The target is small ribosomal subunit protein uS8 from bacteria.

Target sequence: MAFIIDPIADMLTRIKNAVKRKHKNVAFPYSNIKERILEIMAKEGFIVGYTIEGNGVEKTLVVELKYKGSTSAIFDLKRVSKPSLRVYVSANEVPNVLNGFGLAIISTSKGLLTDKQARKENIGGEVIAYIW

Starting minibinder sequence: SRFREYELEIYREIEREYLEHRAEFLRMVAGGEETEEDARELDERLRRIQEAFEEFFRRAREAQQ

The predicted pose of the binder on its target:
């Protein structure tokens, strides 16, 4: 029996490992928050996109990884706020990841936003992850 | 705003990952595995990352003075 303490961290780790092995795709069980994160990643150009396969409780997210030559569009992904230690920021504390080269995903009352979107909306939240 | 311990931890990891990426870049160039255009693009990406974490650490040191 597998147990997953942090499903978001699990997804990010699977993506990181697949990128290191230069796989074309990576798959993991569906959840709404995983899909919201992938939507941001696709829009920001870190992945080609994703599809949903299967139905009901067996739904799977299948991510198509993006490469330029032999190098991934993703250098790394870091889980920030964890179940063991949550990280929250106010509107004026929203991070600027690598001077705009990367991004942070912020969970707010308006949903998942990038750091740039959260600053524009002048809203804080939980710092989910850094992606660069 | 002020620096946070979690950000410092992340940027130390960014620096370590950068060194690994730079080593891979040099091996790819030496092995002729990338086009000249792709090599220039990767070099630019690496330089932007390096400049960013060096700036972050410089500002962190200044904040501790």
């Amino acid at each position: 029996m597998a147990f997953i303490i942090d499903p978001i961290a699990d997804m990010l780790t699977r993506i990181k490992n697949a990128v290191k092995r230069k796989h074309k795709n990576v798959a993991f069980p569906y959840s709404n928050i995983k899909e919201r994160i992938l939507e941001i990643m696709a829009k920001e150009g870190f992945i080609v996109g994703y599809t949903i396969e299967g139905n009901g409780v067996e739904k799977t997210l299948v991510v198509e990884l993006k490469y330029k030559g032999s190098t991934s569009a993703i250098f790394d992904l870091k889980r920030v706020s964890k179940p063991s230690l949550r990280v929250y920021v106010s509107a004026n504390e929203v991070p600027n990841v690598l001077n705009g080269f990367g991004l942070a995903i912020i969970s707010t009352s308006k949903g998942l936003l990038t750091d740039k979107q959260a600053r524009k909306e002048n809203i804080g939240g939980e710092v989910i992850a850094y992606i660069w | 705003s002020r620096f946070r311990e979690y950000e410092l931890e992340i940027y130390r990891e960014i620096e370590r990952e950068y060194l690994e990426h730079r080593a891979e870049f040099l091996r790819m160039v030496a092995g002729g595995e990338e086009t000249e255009e792709d090599a220039r693009e990767l070099d630019e990406r690496l330089r932007r990352i390096q400049e960013a974490f060096e700036e972050f650490f410089r500002r962190a040191r200044e904040a501790q003075q």

All structures and binding outcomes here are computed predictions, and none has been measured.

Is Met28Tyr predicted to make the binder less effective at binding the target?

Result: Yes, far less effective. The binder's Met28, in helix 1, only grazes target Ser70 and Thr71, and with tyrosine no reliable complex is predicted. A rigid ring may fit poorly beside this target loop. The starting design remains the baseline.

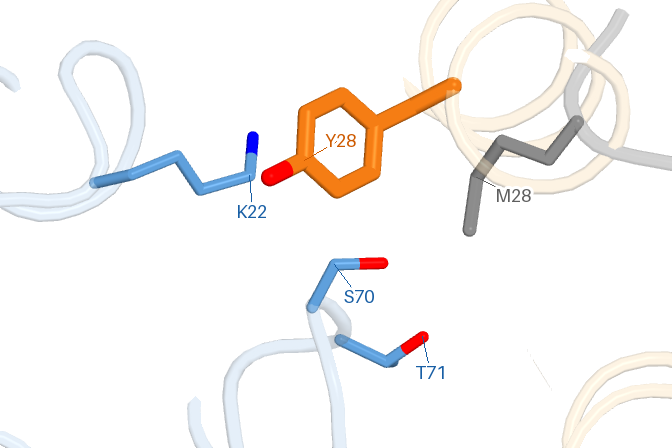
Met28Tyr near target Lys22, Ser70 and Thr71, with the old side chain gray, the new one orange and target residues blue. Here and below, any dashes link polar atoms that lie close in one sampled model; only those that persist from model to model count as bonds in the text.

Consider Glu17Trp. Does it raise, lower or preserve predicted binding?

Result: It lowers it sharply. Glu17, in helix 1, forms a salt bridge with target Lys16 but also lies against the like-charged target Asp76. The tryptophan variant cannot be placed with confidence. Any relief from repulsion is perhaps outweighed by the ring's bulk.

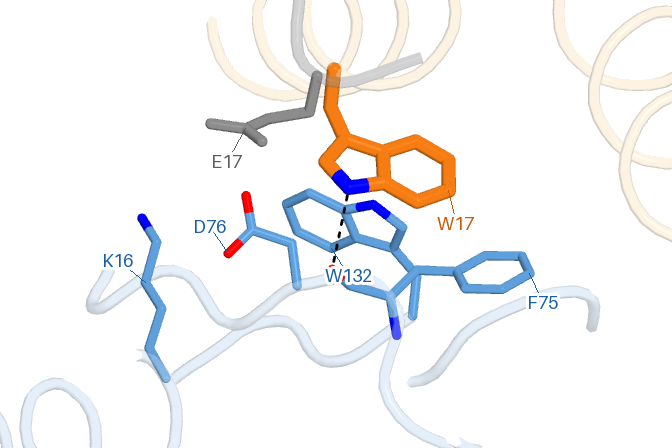
Glu17Trp with target Lys16, Phe75, Asp76 and Trp132.

Is Ala52Val a neutral replacement as far as predicted binding goes?

Result: No, it is highly detrimental. Ala52, in helix 2, rests against target Leu98, while the valine variant has no dependable binding mode. The space may be too tight for a branched side chain, and valine also suits a helix less well.

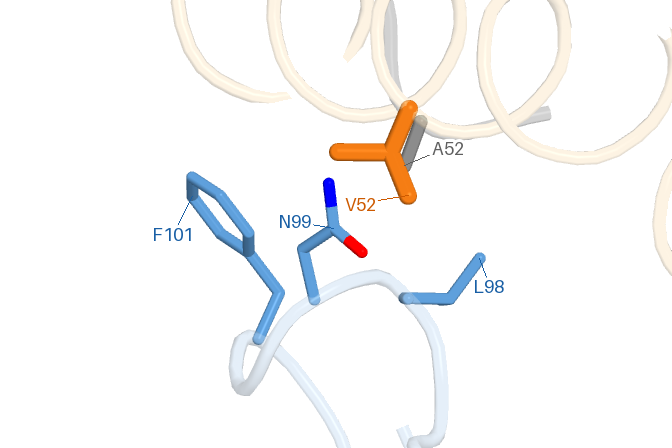
Ala52Val with target Leu98, Asn99 and Phe101.

Up, down or flat: modelled binding after Tyr11Glu?

Result: Far down. Tyr11, in helix 1, lies against target Leu98 and hydrogen-bonds to its backbone. With glutamate, the binder's placement becomes uncertain. A shorter, charged side chain probably replaces neither the ring's nonpolar surface nor the hydroxyl's reach.

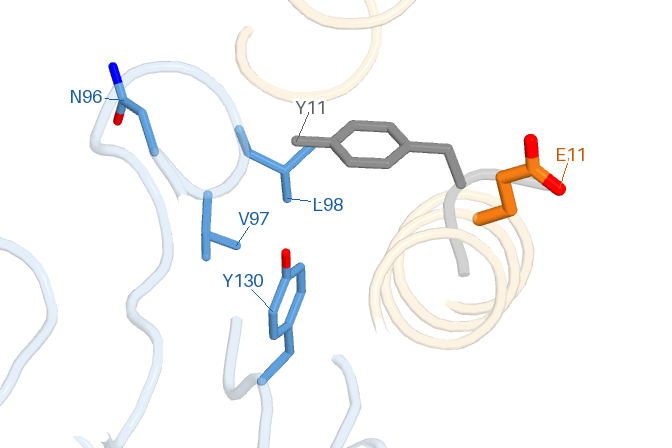
Tyr11Glu laid onto the baseline's pose, with target Asn96, Val97, Leu98 and Tyr130.

What is the likely effect of Glu24Trp?

Result: A large predicted loss in binding. Glu24, in helix 1, only brushes target Lys22, yet no convincing complex emerges with tryptophan. So slight a contact does not explain the size of the loss.

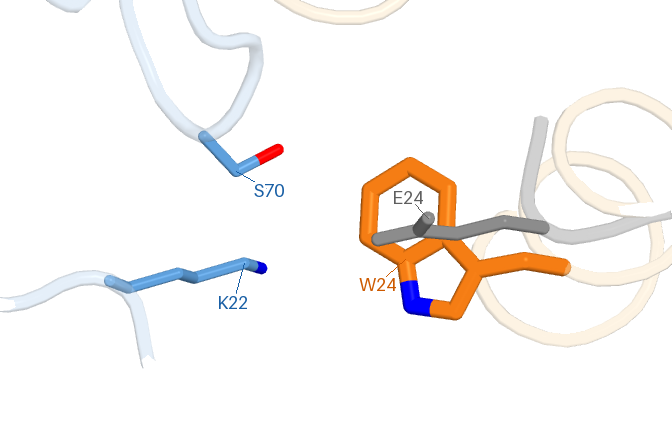
Glu24Trp with target Lys22 and Ser70.

Would the His21Phe variant be predicted to be affinity-enhancing, affinity-reducing or neutral?

Result: Strongly affinity-reducing in the prediction. His21, in helix 1, touches target Phe75 and hydrogen-bonds to its backbone. Phenylalanine yields no reliable pose. Its larger, wholly nonpolar ring may suit this spot beside the target's backbone less well.

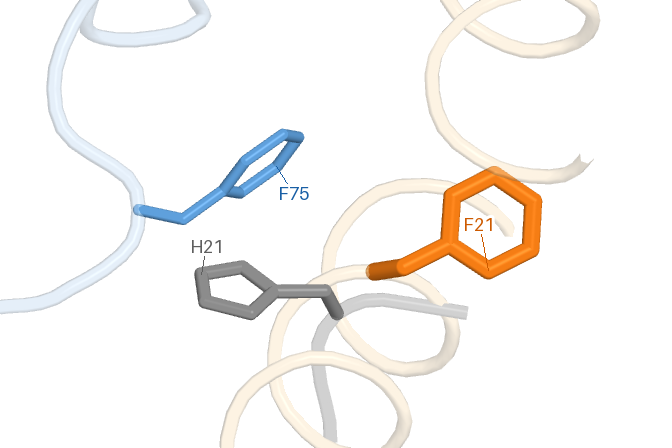
His21Phe laid onto the baseline's pose, with target Phe75.

Is Arg48Gly expected to make the binder less effective?

Result: No, far more effective. Arg48, in helix 2, presses against target Phe101, which glycine scarcely reaches. Elsewhere, binder Glu17, Asp38 and Ala52 gain contacts with target Trp132, Lys68 and Asn99 respectively, while binder Arg45 loses its hydrogen bond to the backbone of target Ser72. Removing the long side chain may let the helices settle more comfortably on the target. This variant becomes the baseline.

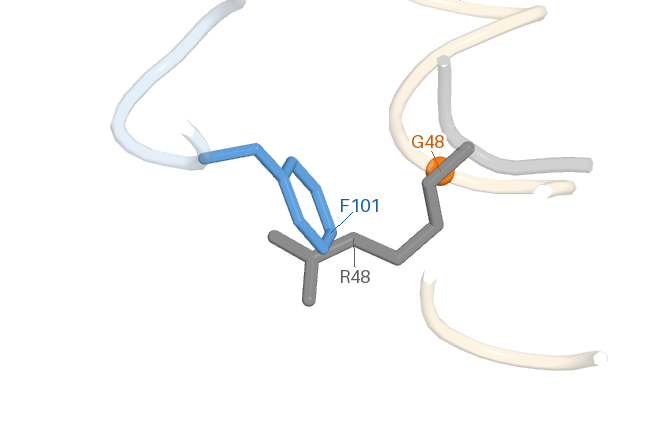
Arg48Gly with target Phe101.

Consider Glu34His. Does it raise, lower or preserve computed binding?

Result: It lowers it greatly. Glu34, in the binder's loop, hydrogen-bonds to both the backbone and the side chain of target Ser70. The histidine variant has no trustworthy pose, so it is unclear whether the cost comes from losing those bonds or from accommodating the ring.

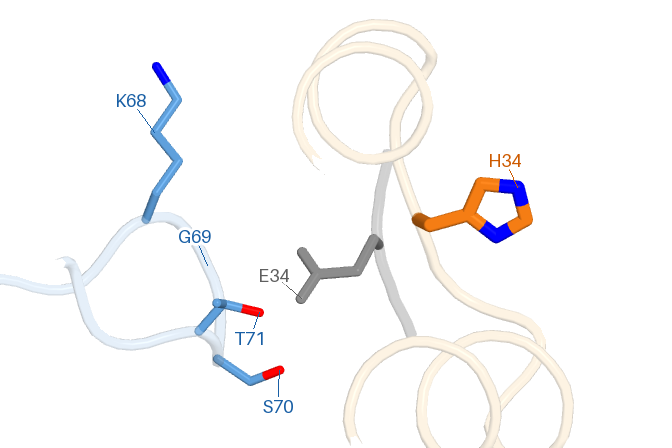
Glu34His laid onto the baseline's pose, with target Lys68, Gly69, Ser70 and Thr71.

Is Glu33Tyr neutral for predicted binding?

Result: No, it is very detrimental. Glu33, also in the binder's loop, makes only glancing contact with target Ser70, and with tyrosine the complex is no longer confidently modelled. The contacts offer no clear reason.

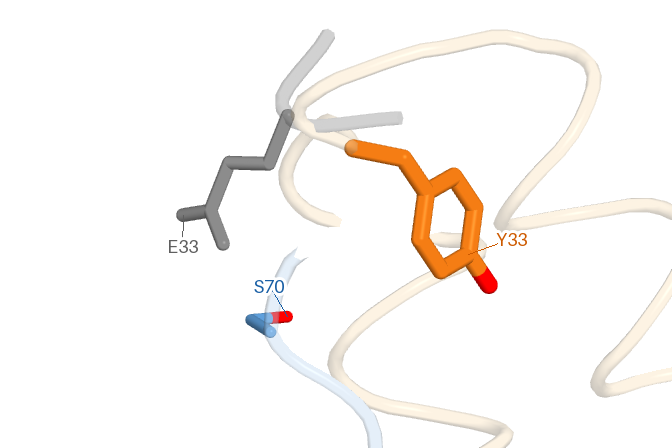
Glu33Tyr with target Ser70.

Up, down or flat: predicted binding after Phe53Leu?

Result: Up. Phe53, in helix 2, hardly meets target Leu98, whereas leucine nestles against it. Both side chains are hydrophobic, so the gain probably comes from a better match of shape. Leu53 joins Gly48 in the baseline.

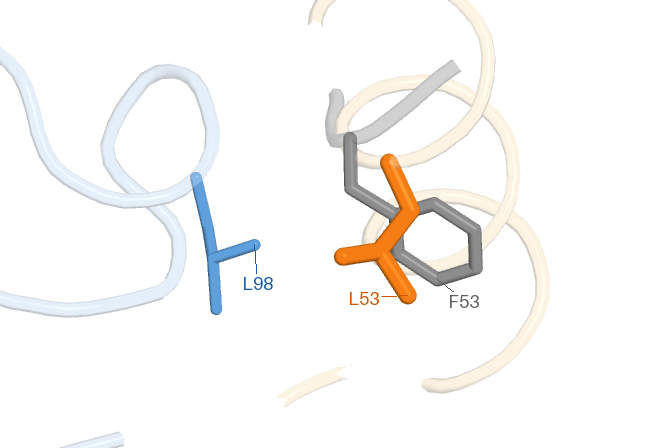
Phe53Leu with target Leu98.

What is the likely effect of Tyr6Ile + Glu17Ser?

Result: A predicted gain in binding. In helix 1, Ile6 keeps tyrosine's contact with target Val87 but gives up target Val80. Ser17 loses the salt bridge to target Lys16, escapes the like charge of target Asp76, and adds a hydrogen bond to the existing contact with target Trp132.

Binder Arg2 and Phe3 pick up target Leu85 and Pro95 respectively. Binder Tyr18 leaves target Trp132, and hydrogen bonds are lost from binder His21 to the target's Phe75 backbone and from binder Glu34 to target Thr71. A small, uncharged residue plausibly suits position 17 better than glutamate or tryptophan, but neither replacement can be credited alone. Both enter the baseline.

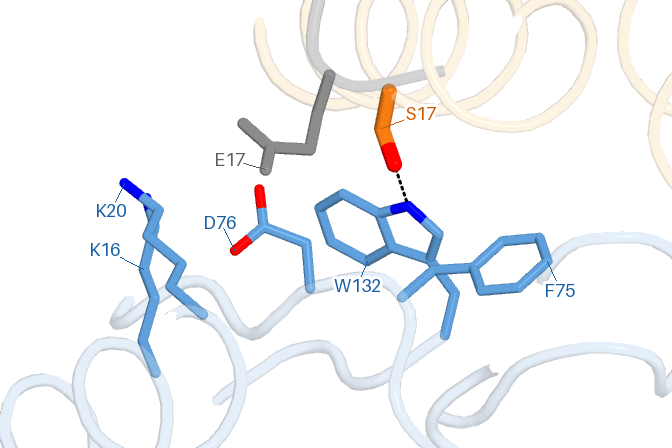
Glu17Ser with target Lys16, Lys20, Phe75, Asp76 and Trp132.

Should Glu13Leu be classed as enhancing, reducing or neutral for predicted affinity?

Result: Neutral. Glu13, in helix 1, lies along target Lys78 and forms a salt bridge with it. Leucine keeps the packing without the charge pair, and binder Arg4 gains contact with target Glu93. The salt bridge appears dispensable, and the baseline keeps Glu13.

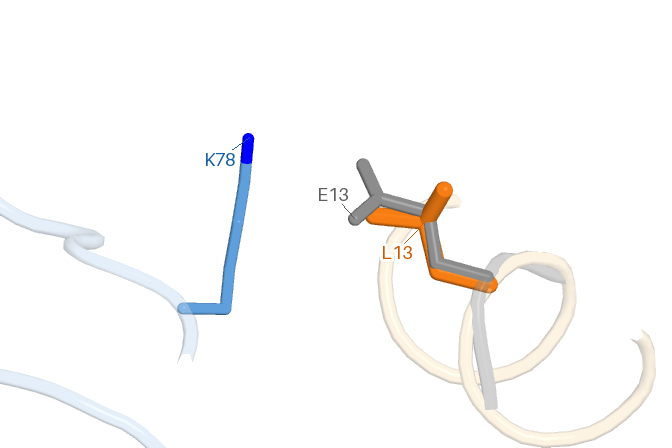
Glu13Leu with target Lys78.

Does Arg45Lys make the binder less effective in the prediction?

Result: No, about equally effective. In helix 2, lysine preserves arginine's hydrogen bond to the backbone of target Ala73 and its contact with target Phe75. It also reaches target Phe101, which binder Ile49 no longer touches. Binder Asp38 gains contact with target Lys68 and a hydrogen bond to the target's Gly69 backbone. Either long, basic side chain seems to serve, and Arg45 stays.

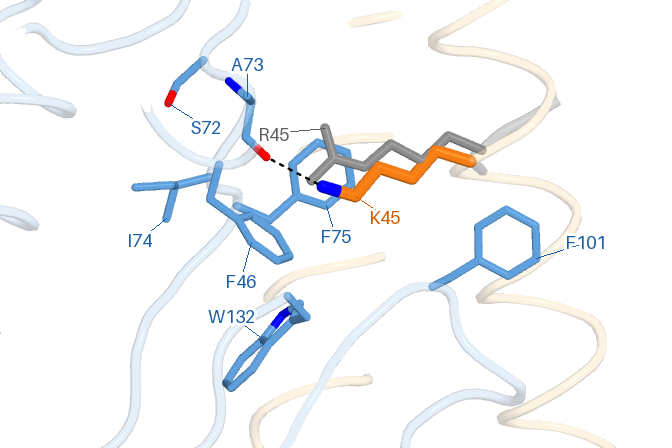
Arg45Lys with target residues including Ala73, Phe75 and Phe101.

Consider Ile14Met + Glu34Leu. Does the pair raise, lower or preserve modelled binding?

Result: It roughly preserves it. In helix 1, Met14 retains isoleucine's contacts with target Leu98 and Trp132 and adds target Tyr130. Leu34 gives up the hydrogen bonds to target Ser70 and only skims target Lys68 and Gly69.

Binder Glu24 now hydrogen-bonds to target Ser70, binder Met28 leans on that serine, and binder Tyr11 bonds to the backbone of target Asn96. Binder Ile10 and Leu42 lose target Val80 and Phe75 respectively. Gains and losses may cancel, and Glu34's bonds seem replaceable in this setting. Neither replacement is kept.

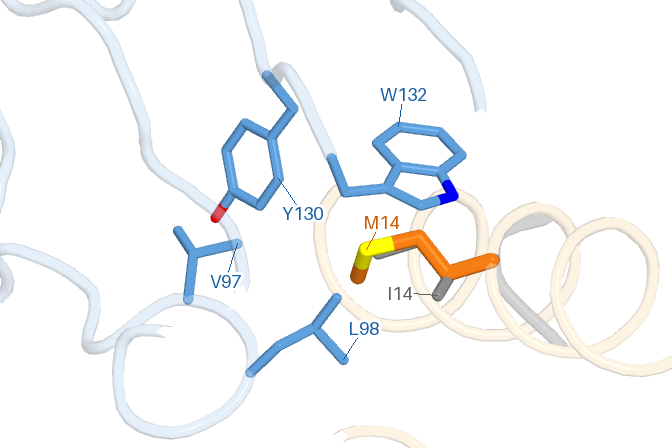
Ile14Met with target Val97, Leu98, Tyr130 and Trp132.

Is Leu19Val + Ile49Met neutral as far as computed binding goes?

Result: Yes, essentially neutral. Position 19, in helix 1, has no consistent contact with the target in either form. In helix 2, Met49 covers target Phe75, Leu98 and Phe101 just as isoleucine does, and binder Arg4 gains contact with target Glu93. The hydrophobic patch appears to accept either shape. The baseline is unchanged.

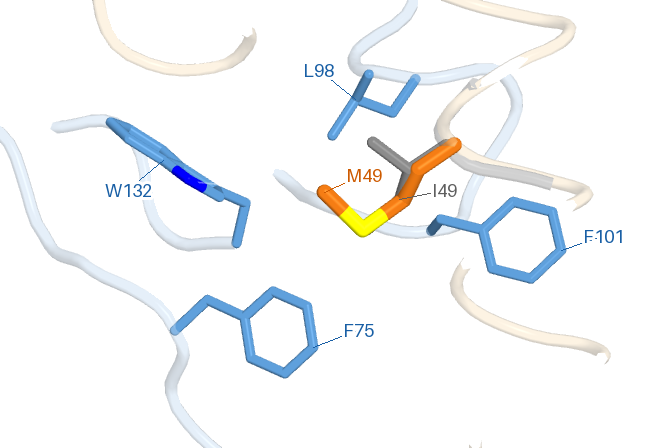
Ile49Met with target Phe75, Leu98, Phe101 and Trp132.

Up, down or flat: expected binding after Tyr11Phe + Leu42Tyr?

Result: Down. Phe11 still rests on target Leu98 but lacks the hydroxyl that bonds to its backbone. In helix 2, Tyr42 meets target Thr71 and Phe75 as leucine does. Binder Arg4 and Met28 gain contacts with target Glu93 and Thr71 respectively. The missing hydrogen bond is a plausible cause, consistent with Tyr11Glu, though added bulk at position 42 could contribute.

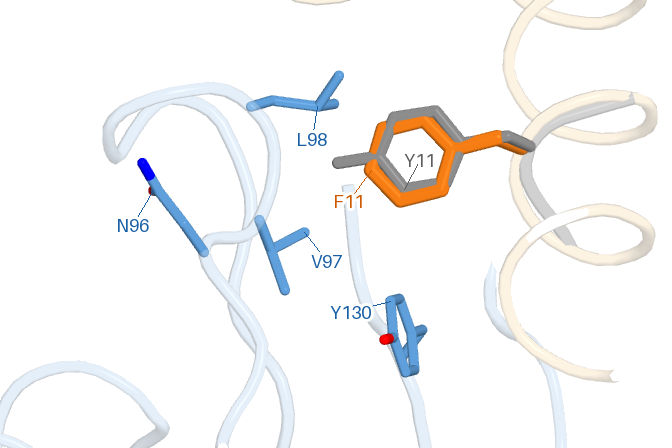
Tyr11Phe with target Asn96, Val97, Leu98 and Tyr130.

What is the likely effect of Ile14Met + Ala52Gly?

Result: A predicted loss in binding. Met14 again adds target Tyr130 to its contacts, and binder Glu7 gains a hydrogen bond to that tyrosine. Gly52, however, keeps little of alanine's contact with target Leu98 and Asn99. Since Met14 also appears in a neutral pair, glycine is the likelier cause, through lost packing or a more flexible helix, but no variant isolates it.

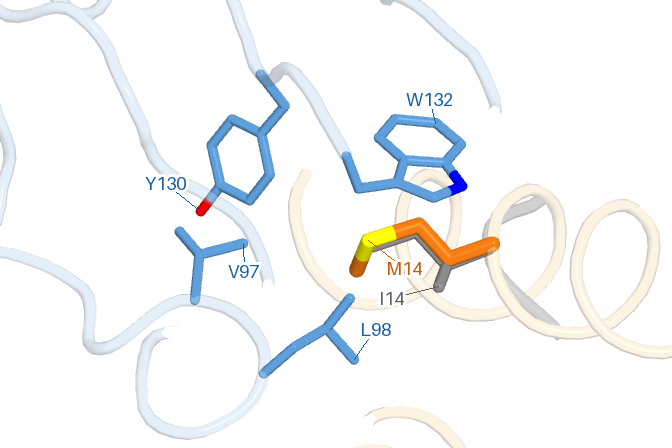
Ile14Met with target Val97, Leu98, Tyr130 and Trp132.

Is the Gly48Leu variant predicted to be affinity-enhancing, affinity-reducing or neutral?

Result: Affinity-reducing, as modelled. Leucine restores the packing against target Phe101 that glycine largely lacks, and binder Phe3 and Arg4 gain contacts with target Val87 and Glu93 respectively. Added contact does not guarantee a better fit. Both arginine and leucine fare worse than glycine here, which suggests that bulk is a problem even without charge.

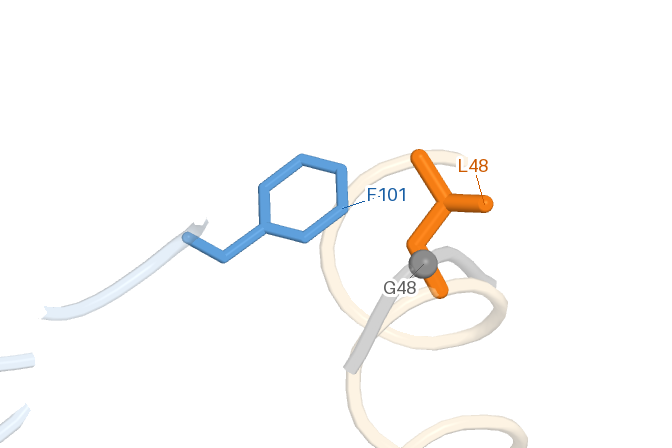
Gly48Leu with target Phe101.

The best design overall carries Tyr6Ile + Glu17Ser + Arg48Gly + Phe53Leu and is predicted to bind far better than the start.

Final sequence: SRFREIELEIYREIERSYLEHRAEFLRMVAGGEETEEDARELDERLRGIQEALEEFFRRAREAQQ

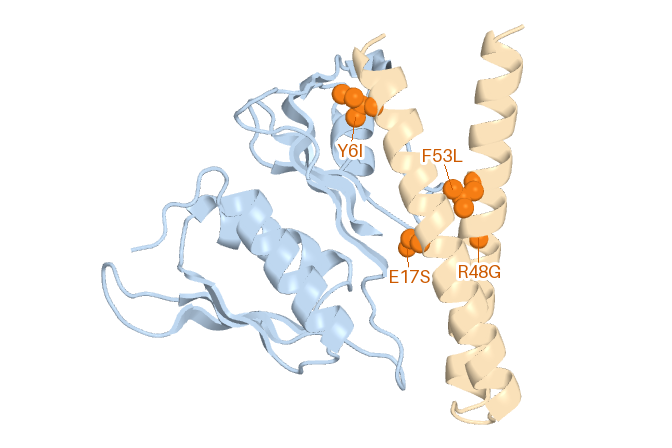
The whole final complex, with the target pale blue, the binder pale orange and the side chains that differ from the start as orange spheres.

The predictions favor a binder that covers the target's Phe75, Leu98 and Phe101 with moderately sized hydrophobic side chains. On binder helix 2 these are Leu42, Leu46, isoleucine or methionine at 49, and leucine rather than phenylalanine at 53. Beside them, the predictions prefer glycine at 48 and alanine at 52, with arginine or lysine at 45 reaching the target's backbone.

On binder helix 1, Phe3, Ile6, Ile10 and Ile14 extend the nonpolar face over target Val87, Val80, Tyr130, Trp132 and their neighbors. The favored design also has Tyr11 bonding to the backbone of target Leu98, a small polar Ser17 beside target Trp132, and His21 against target Phe75. Ile6 and Ser17 are supported only as a pair, and the binder's Glu13 salt bridge appears optional.

The predictions disfavor bulk at binder positions 17 and 48, valine and probably glycine at 52, loss of Tyr11, and phenylalanine at 21. They also disfavor the ring-bearing replacements tried at 24, 28, 33 and 34, even where the original side chain hardly meets the target.